The target is a NusB/RsmB/TIM44 domain-containing protein from the Terrabacteria group.

Target sequence: MEDELDLNENEELSRNQLQKIAMTSIYDVLTYIDMKEKVDVESIVSSLCETPYSDCDYFVKATTIMAIKEYDKAIELFNANMRKWTFSRLNRVEQAILLLSYVHFFYVDPKVDKGIVIDIAIKLAKTYLEEKDYKFVNAILDKVLNRESE

Starting minibinder sequence: MARKLSDEELREIVEEVVEALKRAKRNGSPSQLREAVRRLNRIGYEIFLFQESKEAVKFFEEAEREITSL

Predicted structure:
């Protein structure tokens, strides 16, 4: 009875924490890319998860890997949909949230509803950024997170 | 146990790591640069996963911009 309430709360906290971990992992990836250094995915992810890499959560591992693999395509897509801004001029937290959302929606969970991905991104942005920035995140993701109907 | 730091403590640590990174760049030492980046990233872990303070994010991002402008 009381355990059901605890389980539900723990599941939501666990999902929210995993999103923050995934964002932070991608933030580190972006830092190494900016410095033109080699990205050590296993070291980044295992440090964040505080476990050996093989034991780390699949979502964290998959989003981090896909952020690296699809970096150029993601940047091109975002830049095509920003009129007075470029991806490189955004705060790195914004970049990490956008890149996480991109790989989540298009690659890691290709059946996920875009509303779910946008809600996750806005919760992250509200945690770390000011109002104008999370409104920008909302606007750009609504614009770019679209799949062709099949 | 004592994993949560104040914004002031985090700022001091960030500034120390920024200075270490500047030294690593002056020395042309790839190993010192990589270590400084690892230290900076672990401060980021504290800020994003435990502190979750918009003020801490702001000074962390400012420090990172200073580093990438070198």
């Amino acid at each position: 009875m009381e355990d059901e309430l605890d389980l539900n709360e723990n599941e939501e906290l666990s999902r929210n924490q995993l999103q923050k971990i995934a964002m932070t992992s991608i933030y580190d990836v972006l830092t190494y890319i900016d410095m033109k250094e080699k990205v050590d995915v296993e070291s980044i992810v295992s440090s964040l998860c505080e476990t050996p890499y093989s034991d780390c959560d699949y979502f964290v591992k998959a989003t981090t890997i896909m952020a690296i693999k699809e970096y150029d395509k993601a940047i091109e897509l975002f830049n095509a949909n920003m009129r007075k801004w470029t991806f490189s001029r955004l705060n790195r937290v914004e970049q990490a949230i956008l890149l996480l959302s991109y790989v989540h929606f298009f690659y890691v969970d290709p059946k996920v509803d875009k509303g779910i991905v946008i809600d996750i991104a806005i919760k992250l942005a509200k945690t770390y950024l000011e109002e104008k920035d999370y409104k920008f995140v909302n606007a750009i993701l609504d614009k770019v997170l679209n799949r062709e109907s099949e | 146990m004592a994993r949560k730091l104040s914004d002031e403590e985090l700022r001091e640590i960030v500034e120390e790591v920024v200075e270490a990174l500047k030294r690593a760049k002056r020395n042309g030492s790839p190993s010192q640069l990589r270590e400084a980046v690892r230290r900076l990233n672990r401060i980021g872990y504290e800020i994003f996963l435990f502190q979750e303070s918009k003020e801490a994010v702001k000074f962390f991002e400012e420090a990172e911009r200073e580093i990438t402008s070198l």

All structures and binding effects here are computed rather than measured, so they may be mistaken.

## Design 1

Q: What happens if the binder's loops take two mutations, arginine 3 to lysine and glutamate 52 to lysine?

A: Predicted binding is reduced, so the starting design remains the parent sequence, the best so far. Glu52 forms a salt bridge with target Lys20, whereas Lys52 makes no lasting contact and the binder shifts. Position 3 stays off the interface, so the charge reversal is the likelier cause.

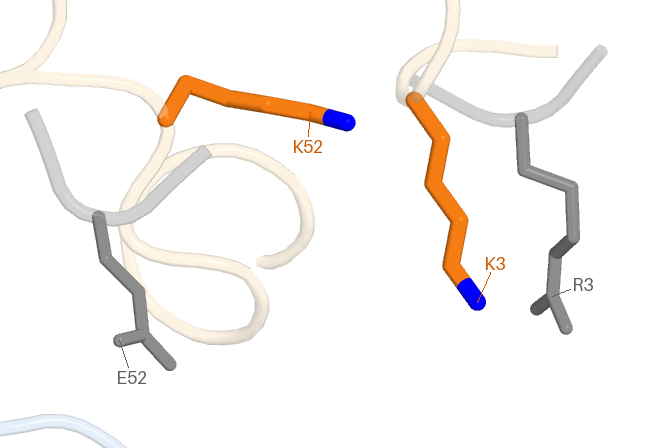
Glutamate 52 to lysine and arginine 3 to lysine, with the old binder overlaid on the new pose: old side chains are gray, new ones orange, and target residues, blue elsewhere, are too distant to draw. Only one of the repeated predictions is pictured each time, with dashes for its possible hydrogen bonds; a bond that most other predictions lack is treated as absent in the text.

## Design 2

Q: How does arginine 65 to methionine, in the binder's third helix, fare?

A: Predicted binding is essentially unchanged, and the parent sequence stays. Methionine gives up a hydrogen bond to target Asn91, which appears dispensable.

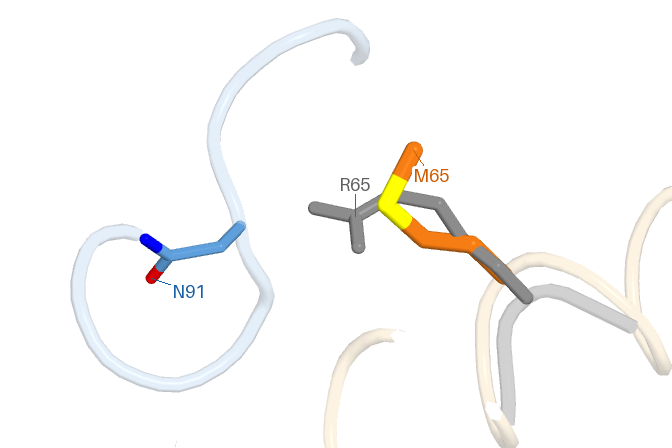
Arginine 65 to methionine, with target Asn91.

## Design 3

Q: What about phenylalanine 48 to tyrosine with leucine 49 to asparagine, in the second helix?

A: The design comes out far behind in the prediction, with no reliable placement on the target. In the parent sequence, Phe48 nestles against target Met23, Thr24, Tyr27, Val93 and Tyr128, while Leu49 rests on Lys20 and Ile21. Added polarity may spoil this largely nonpolar packing, though either mutation could be responsible.

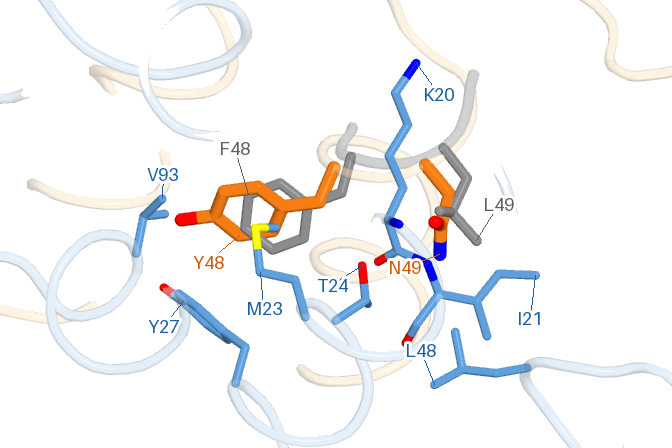
Phenylalanine 48 to tyrosine and leucine 49 to asparagine, overlaid on the earlier pose, with target residues including Lys20, Ile21, Met23 and Tyr27.

## Design 4

Q: What do arginine 38 to isoleucine and asparagine 41 to tryptophan do in the same helix?

A: Predicted binding is greatly reduced. Ile38 loses arginine's hydrogen bond to target Ser43. Trp41 keeps asparagine's contact with target Asp28 and also reaches Thr31 and Tyr32, so touching more surface does not guarantee a better fit.

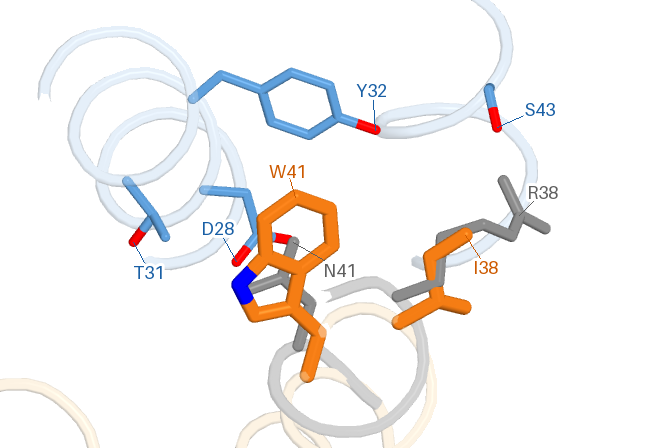
Asparagine 41 to tryptophan and arginine 38 to isoleucine, with target Asp28, Thr31, Tyr32 and Ser43.

## Design 5

Q: What follows from glutamate 61 to lysine, in the third helix?

A: This design comes out behind in the prediction. Glu61 hydrogen-bonds to target Tyr27 and the backbone of Arg92 and Val93, while Lys61 holds no stable contact. Lysine cannot accept hydrogen bonds, and its charge probably sits poorly near Arg92.

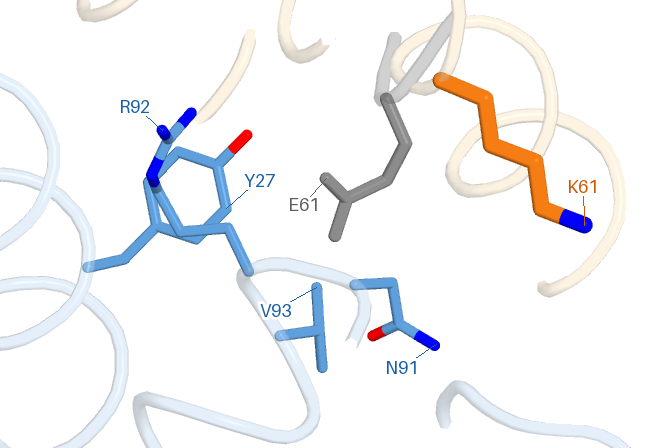
Glutamate 61 to lysine, with target Tyr27, Asn91, Arg92 and Val93.

## Design 6

Q: And if asparagine 41 to tryptophan is paired with leucine 49 to methionine?

A: Predicted binding is reduced. Trp41 now spreads across target Asp28, Tyr32, Ser43 and Ile44, and Met49 adds target Gln17 to leucine's contacts. These gains don't explain the decline, but Trp41 is a suspect, being shared with design 4.

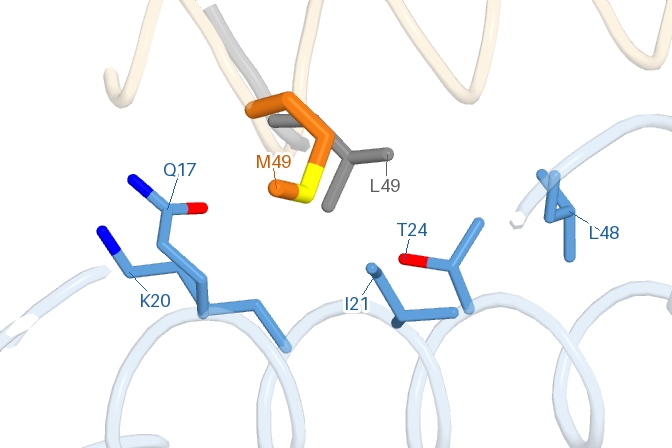
Leucine 49 to methionine, with target Gln17, Lys20, Ile21, Thr24 and Leu48.

## Design 7

Q: What is the effect of tyrosine 45 to asparagine, in the second helix?

A: It comes out ahead in the prediction and becomes the parent sequence. Like tyrosine, Asn45 hydrogen-bonds to target Asp28 and touches Thr24 and Leu48, but it no longer presses against Asp28. Binder Leu49 now reaches Thr24 too, suggesting that the smaller side chain lets the helix settle more comfortably.

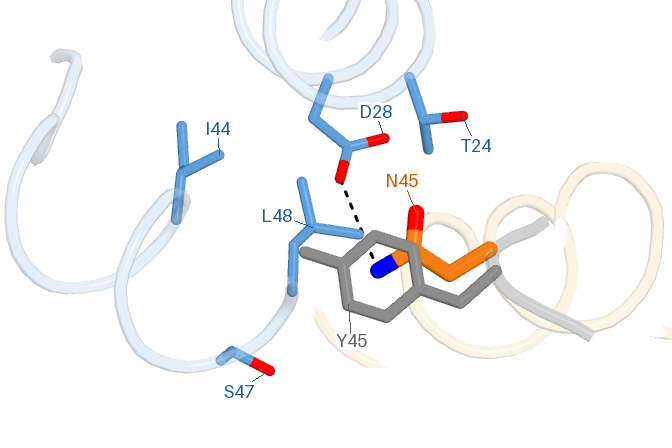
Tyrosine 45 to asparagine, with target residues including Thr24, Asp28 and Leu48.

## Design 8

Q: Where do methionine 1 to lysine, at the binder's tip, and leucine 49 to tyrosine lead?

A: The pair falls far behind in the prediction. Position 1 stays clear of the target. Leu49 covers target Lys20, Ile21 and Thr24, but Tyr49 keeps only Ile21, so the ring probably fits this patch poorly.

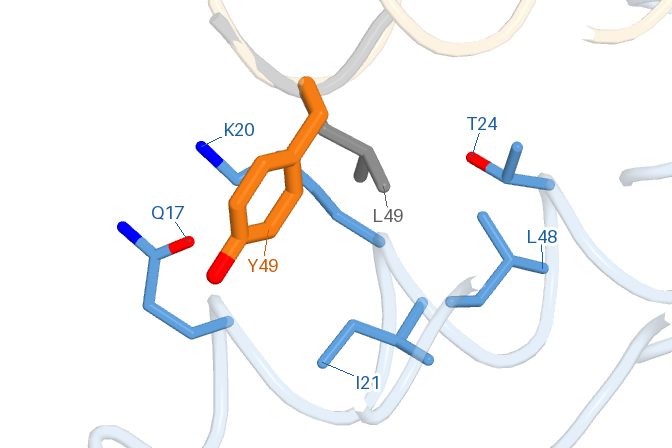
Leucine 49 to tyrosine, with target residues including Lys20, Ile21 and Thr24.

## Design 9

Q: How does phenylalanine 48 to tyrosine do alongside glutamate 64 to leucine, in the third helix?

A: Predicted binding is sharply reduced. Tyr48 gains a hydrogen bond to target Tyr27 but loses touch with Thr24. Leu64 lies against target Tyr27 and Arg92 without glutamate's hydrogen bond and salt bridge. Neither mutation is isolated, though design 3 also casts doubt on Tyr48.

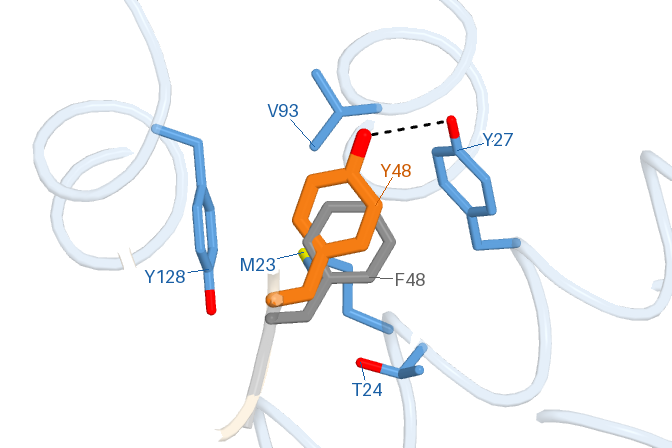
Phenylalanine 48 to tyrosine, with target Met23, Thr24, Tyr27, Val93 and Tyr128.

## Design 10

Q: What does glutamate 61 to glutamine do?

A: Predicted binding stays about level, and the parent sequence is kept. Gln61 touches only target Val93, dropping glutamate's hydrogen bonds. Those bonds seem inessential, so lysine's trouble in design 5 may lie more in its positive charge.

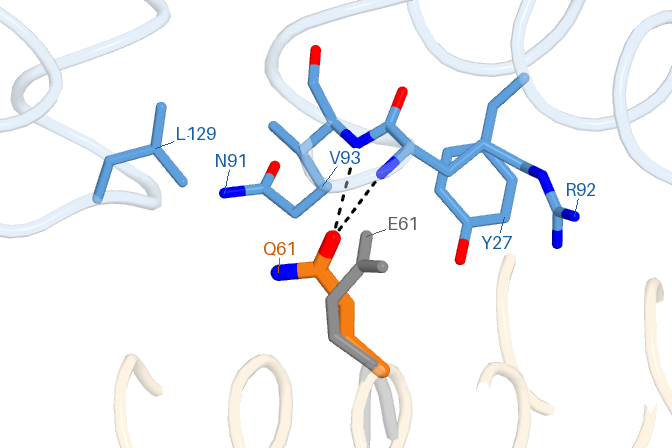
Glutamate 61 to glutamine, with target residues including Tyr27, Arg92 and Val93.

## Design 11

Q: What comes of arginine 38 to isoleucine with glutamate 64 to valine?

A: Predicted binding is improved, and both mutations enter the parent sequence. Position 38 only grazes target Tyr32, before and after. Val64 leans on target Arg92, giving up the salt bridge and the hydrogen bond to Tyr27. The contacts don't explain the gain, and neither mutation can be credited alone.

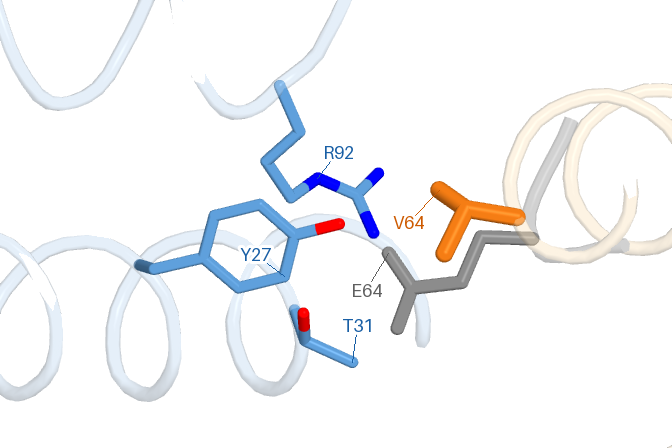
Glutamate 64 to valine, with target Tyr27, Thr31 and Arg92.

## Design 12

Q: What if valine 37 to leucine, in the second helix, joins valine 57 to isoleucine, in the third?

A: The prediction puts this design behind. Leu37 adds target Glu37 to valine's contacts with Tyr32 and Met35, and Ile57 stays on target Tyr128. Binder Leu21 and Asn41 lose contacts, hinting that the extra bulk unsettles neighboring packing.

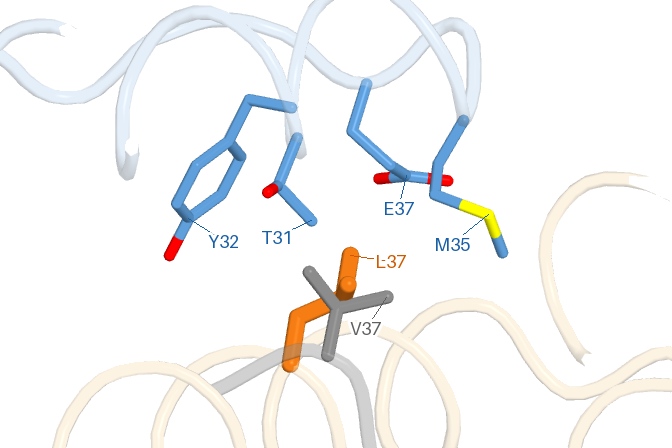
Valine 37 to leucine, with target Thr31, Tyr32, Met35 and Glu37.

## Design 13

Q: How about asparagine 45 to lysine with glutamate 61 to serine?

A: Predicted binding is much reduced. Lys45 leaves target Thr24 and Asp28 for the Ser47 backbone and a salt bridge with Glu50. Ser61 trades glutamate's contacts for a hydrogen bond to target Asn91. The new bonds apparently cannot replace the old fit.

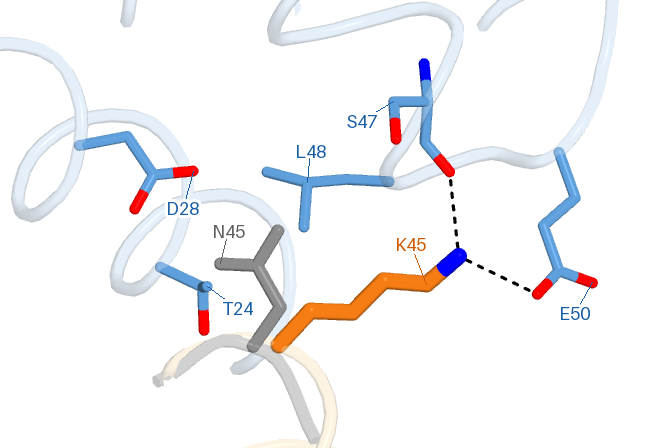
Asparagine 45 to lysine, with target Thr24, Asp28, Ser47, Leu48 and Glu50.

## Design 14

Q: What does phenylalanine 48 to valine do on its own?

A: It comes out far behind in the prediction. Val48 keeps the backbone hydrogen bond and packing with target Tyr128 but no longer reaches Met23, Thr24, Tyr27 or Val93. Being hydrophobic seems insufficient without the ring to fill this pocket.

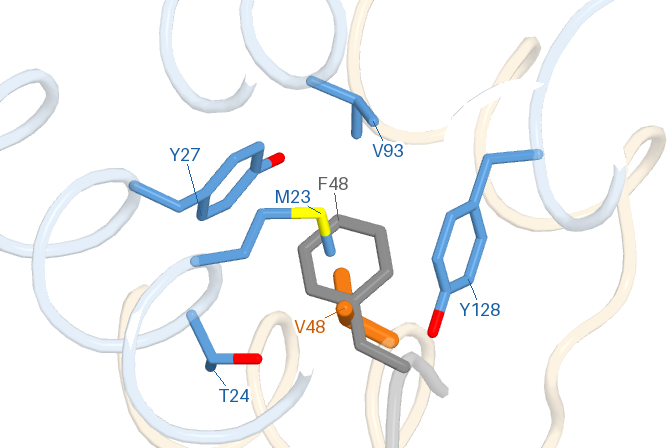
Phenylalanine 48 to valine, with target Met23, Thr24, Tyr27, Val93 and Tyr128.

## Design 15

Q: What happens when glutamate 61 to glutamine accompanies isoleucine 67 to valine, in the third helix?

A: Predicted binding is roughly unchanged, so neither is kept. Gln61 loses target Tyr27 but here hydrogen-bonds to the backbone of Arg92 and Val93. The shorter Val67 merely brushes target Met35, at little apparent cost.

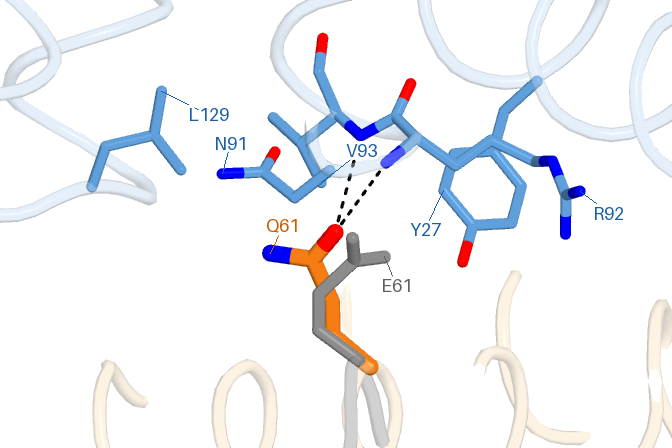
Glutamate 61 to glutamine, with target residues including Asn91, Arg92 and Val93.

## Design 16

Q: How do asparagine 45 to threonine and isoleucine 67 to arginine fare?

A: Together they come out behind in the prediction. Thr45 retains target Leu48 but loses Thr24 and the hydrogen bond to Asp28, perhaps because it is too short. Arg67 leaves target Met35, which may also contribute.

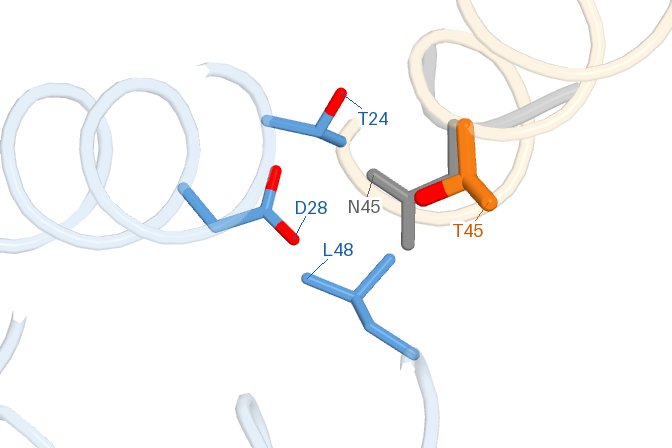
Asparagine 45 to threonine, with target Thr24, Asp28 and Leu48.

## Design 17

Q: What results from asparagine 41 to arginine?

A: Predicted binding barely changes, and the parent sequence stands. Arg41 gains hydrogen bonds to target Tyr32 and Ser43, while binder Arg34 loses its salt bridge with target Glu37. The effects may cancel, and a long, flexible side chain seems tolerable here.

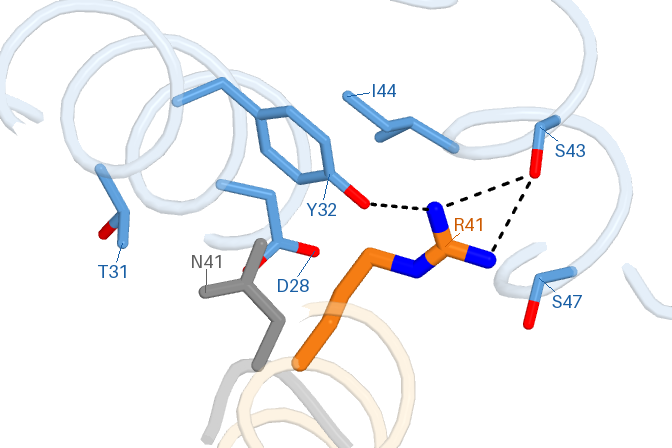
Asparagine 41 to arginine, with target residues including Asp28, Tyr32, Ser43 and Ile44.

## Design 18

Q: What about leucine 40 to asparagine with asparagine 45 to phenylalanine, both in the second helix?

A: Predicted binding is heavily reduced, and no dependable bound structure emerges. Phenylalanine cannot make the side-chain hydrogen bond to target Asp28 that both asparagine and tyrosine provide. Leu40 hardly meets target Thr31, but replacing it could disturb the binder's own packing.

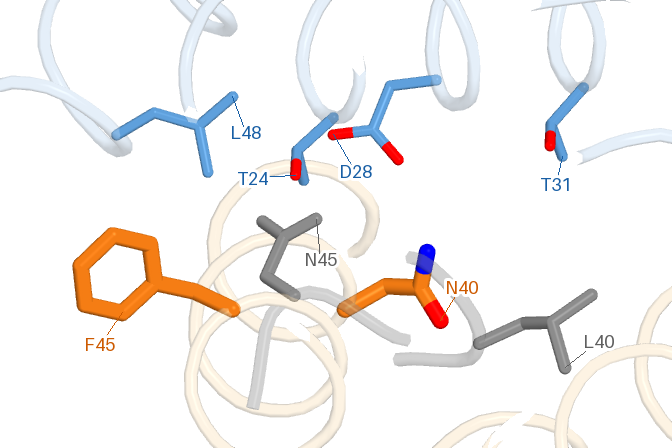
Asparagine 45 to phenylalanine and leucine 40 to asparagine, with target Thr24, Asp28, Thr31 and Leu48.

## What the predictions favor

Design 11 is the best overall and comes out far ahead of the start, with a confidently modelled interface. It carries arginine 38 to isoleucine, tyrosine 45 to asparagine and glutamate 64 to valine.

Final sequence: MARKLSDEELREIVEEVVEALKRAKRNGSPSQLREAVIRLNRIGNEIFLFQESKEAVKFFEEAVREITSL

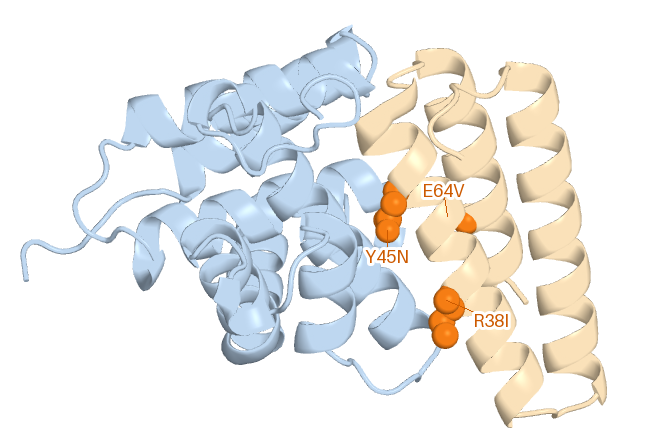
The final complex, with the target pale blue, the binder pale orange and side chains that differ from the start as orange spheres.

The predictions favor a second helix anchored by Phe48 among target Met23, Thr24, Tyr27, Val93 and Tyr128, with Leu49 covering target Lys20 and Ile21. Binder position 45 does best with asparagine, compact yet able to hydrogen-bond to target Asp28. The binder's loop appears to need acidic Glu52 opposite target Lys20.

In the third helix, position 61 accepts glutamate or glutamine near target Arg92 and Val93. Val64, tested alongside Ile38, suggests that a salt bridge to Arg92 is unnecessary. The binder's valines at 37 and 57 do better than a bulkier pair.

The clearest things to avoid are valine at 48 and lysine at 61. Designs with paired mutations also argue, less directly, against lysine at 52, tryptophan at 41, tyrosine at 48 or 49, and replacements at 45 that lose the bond to target Asp28.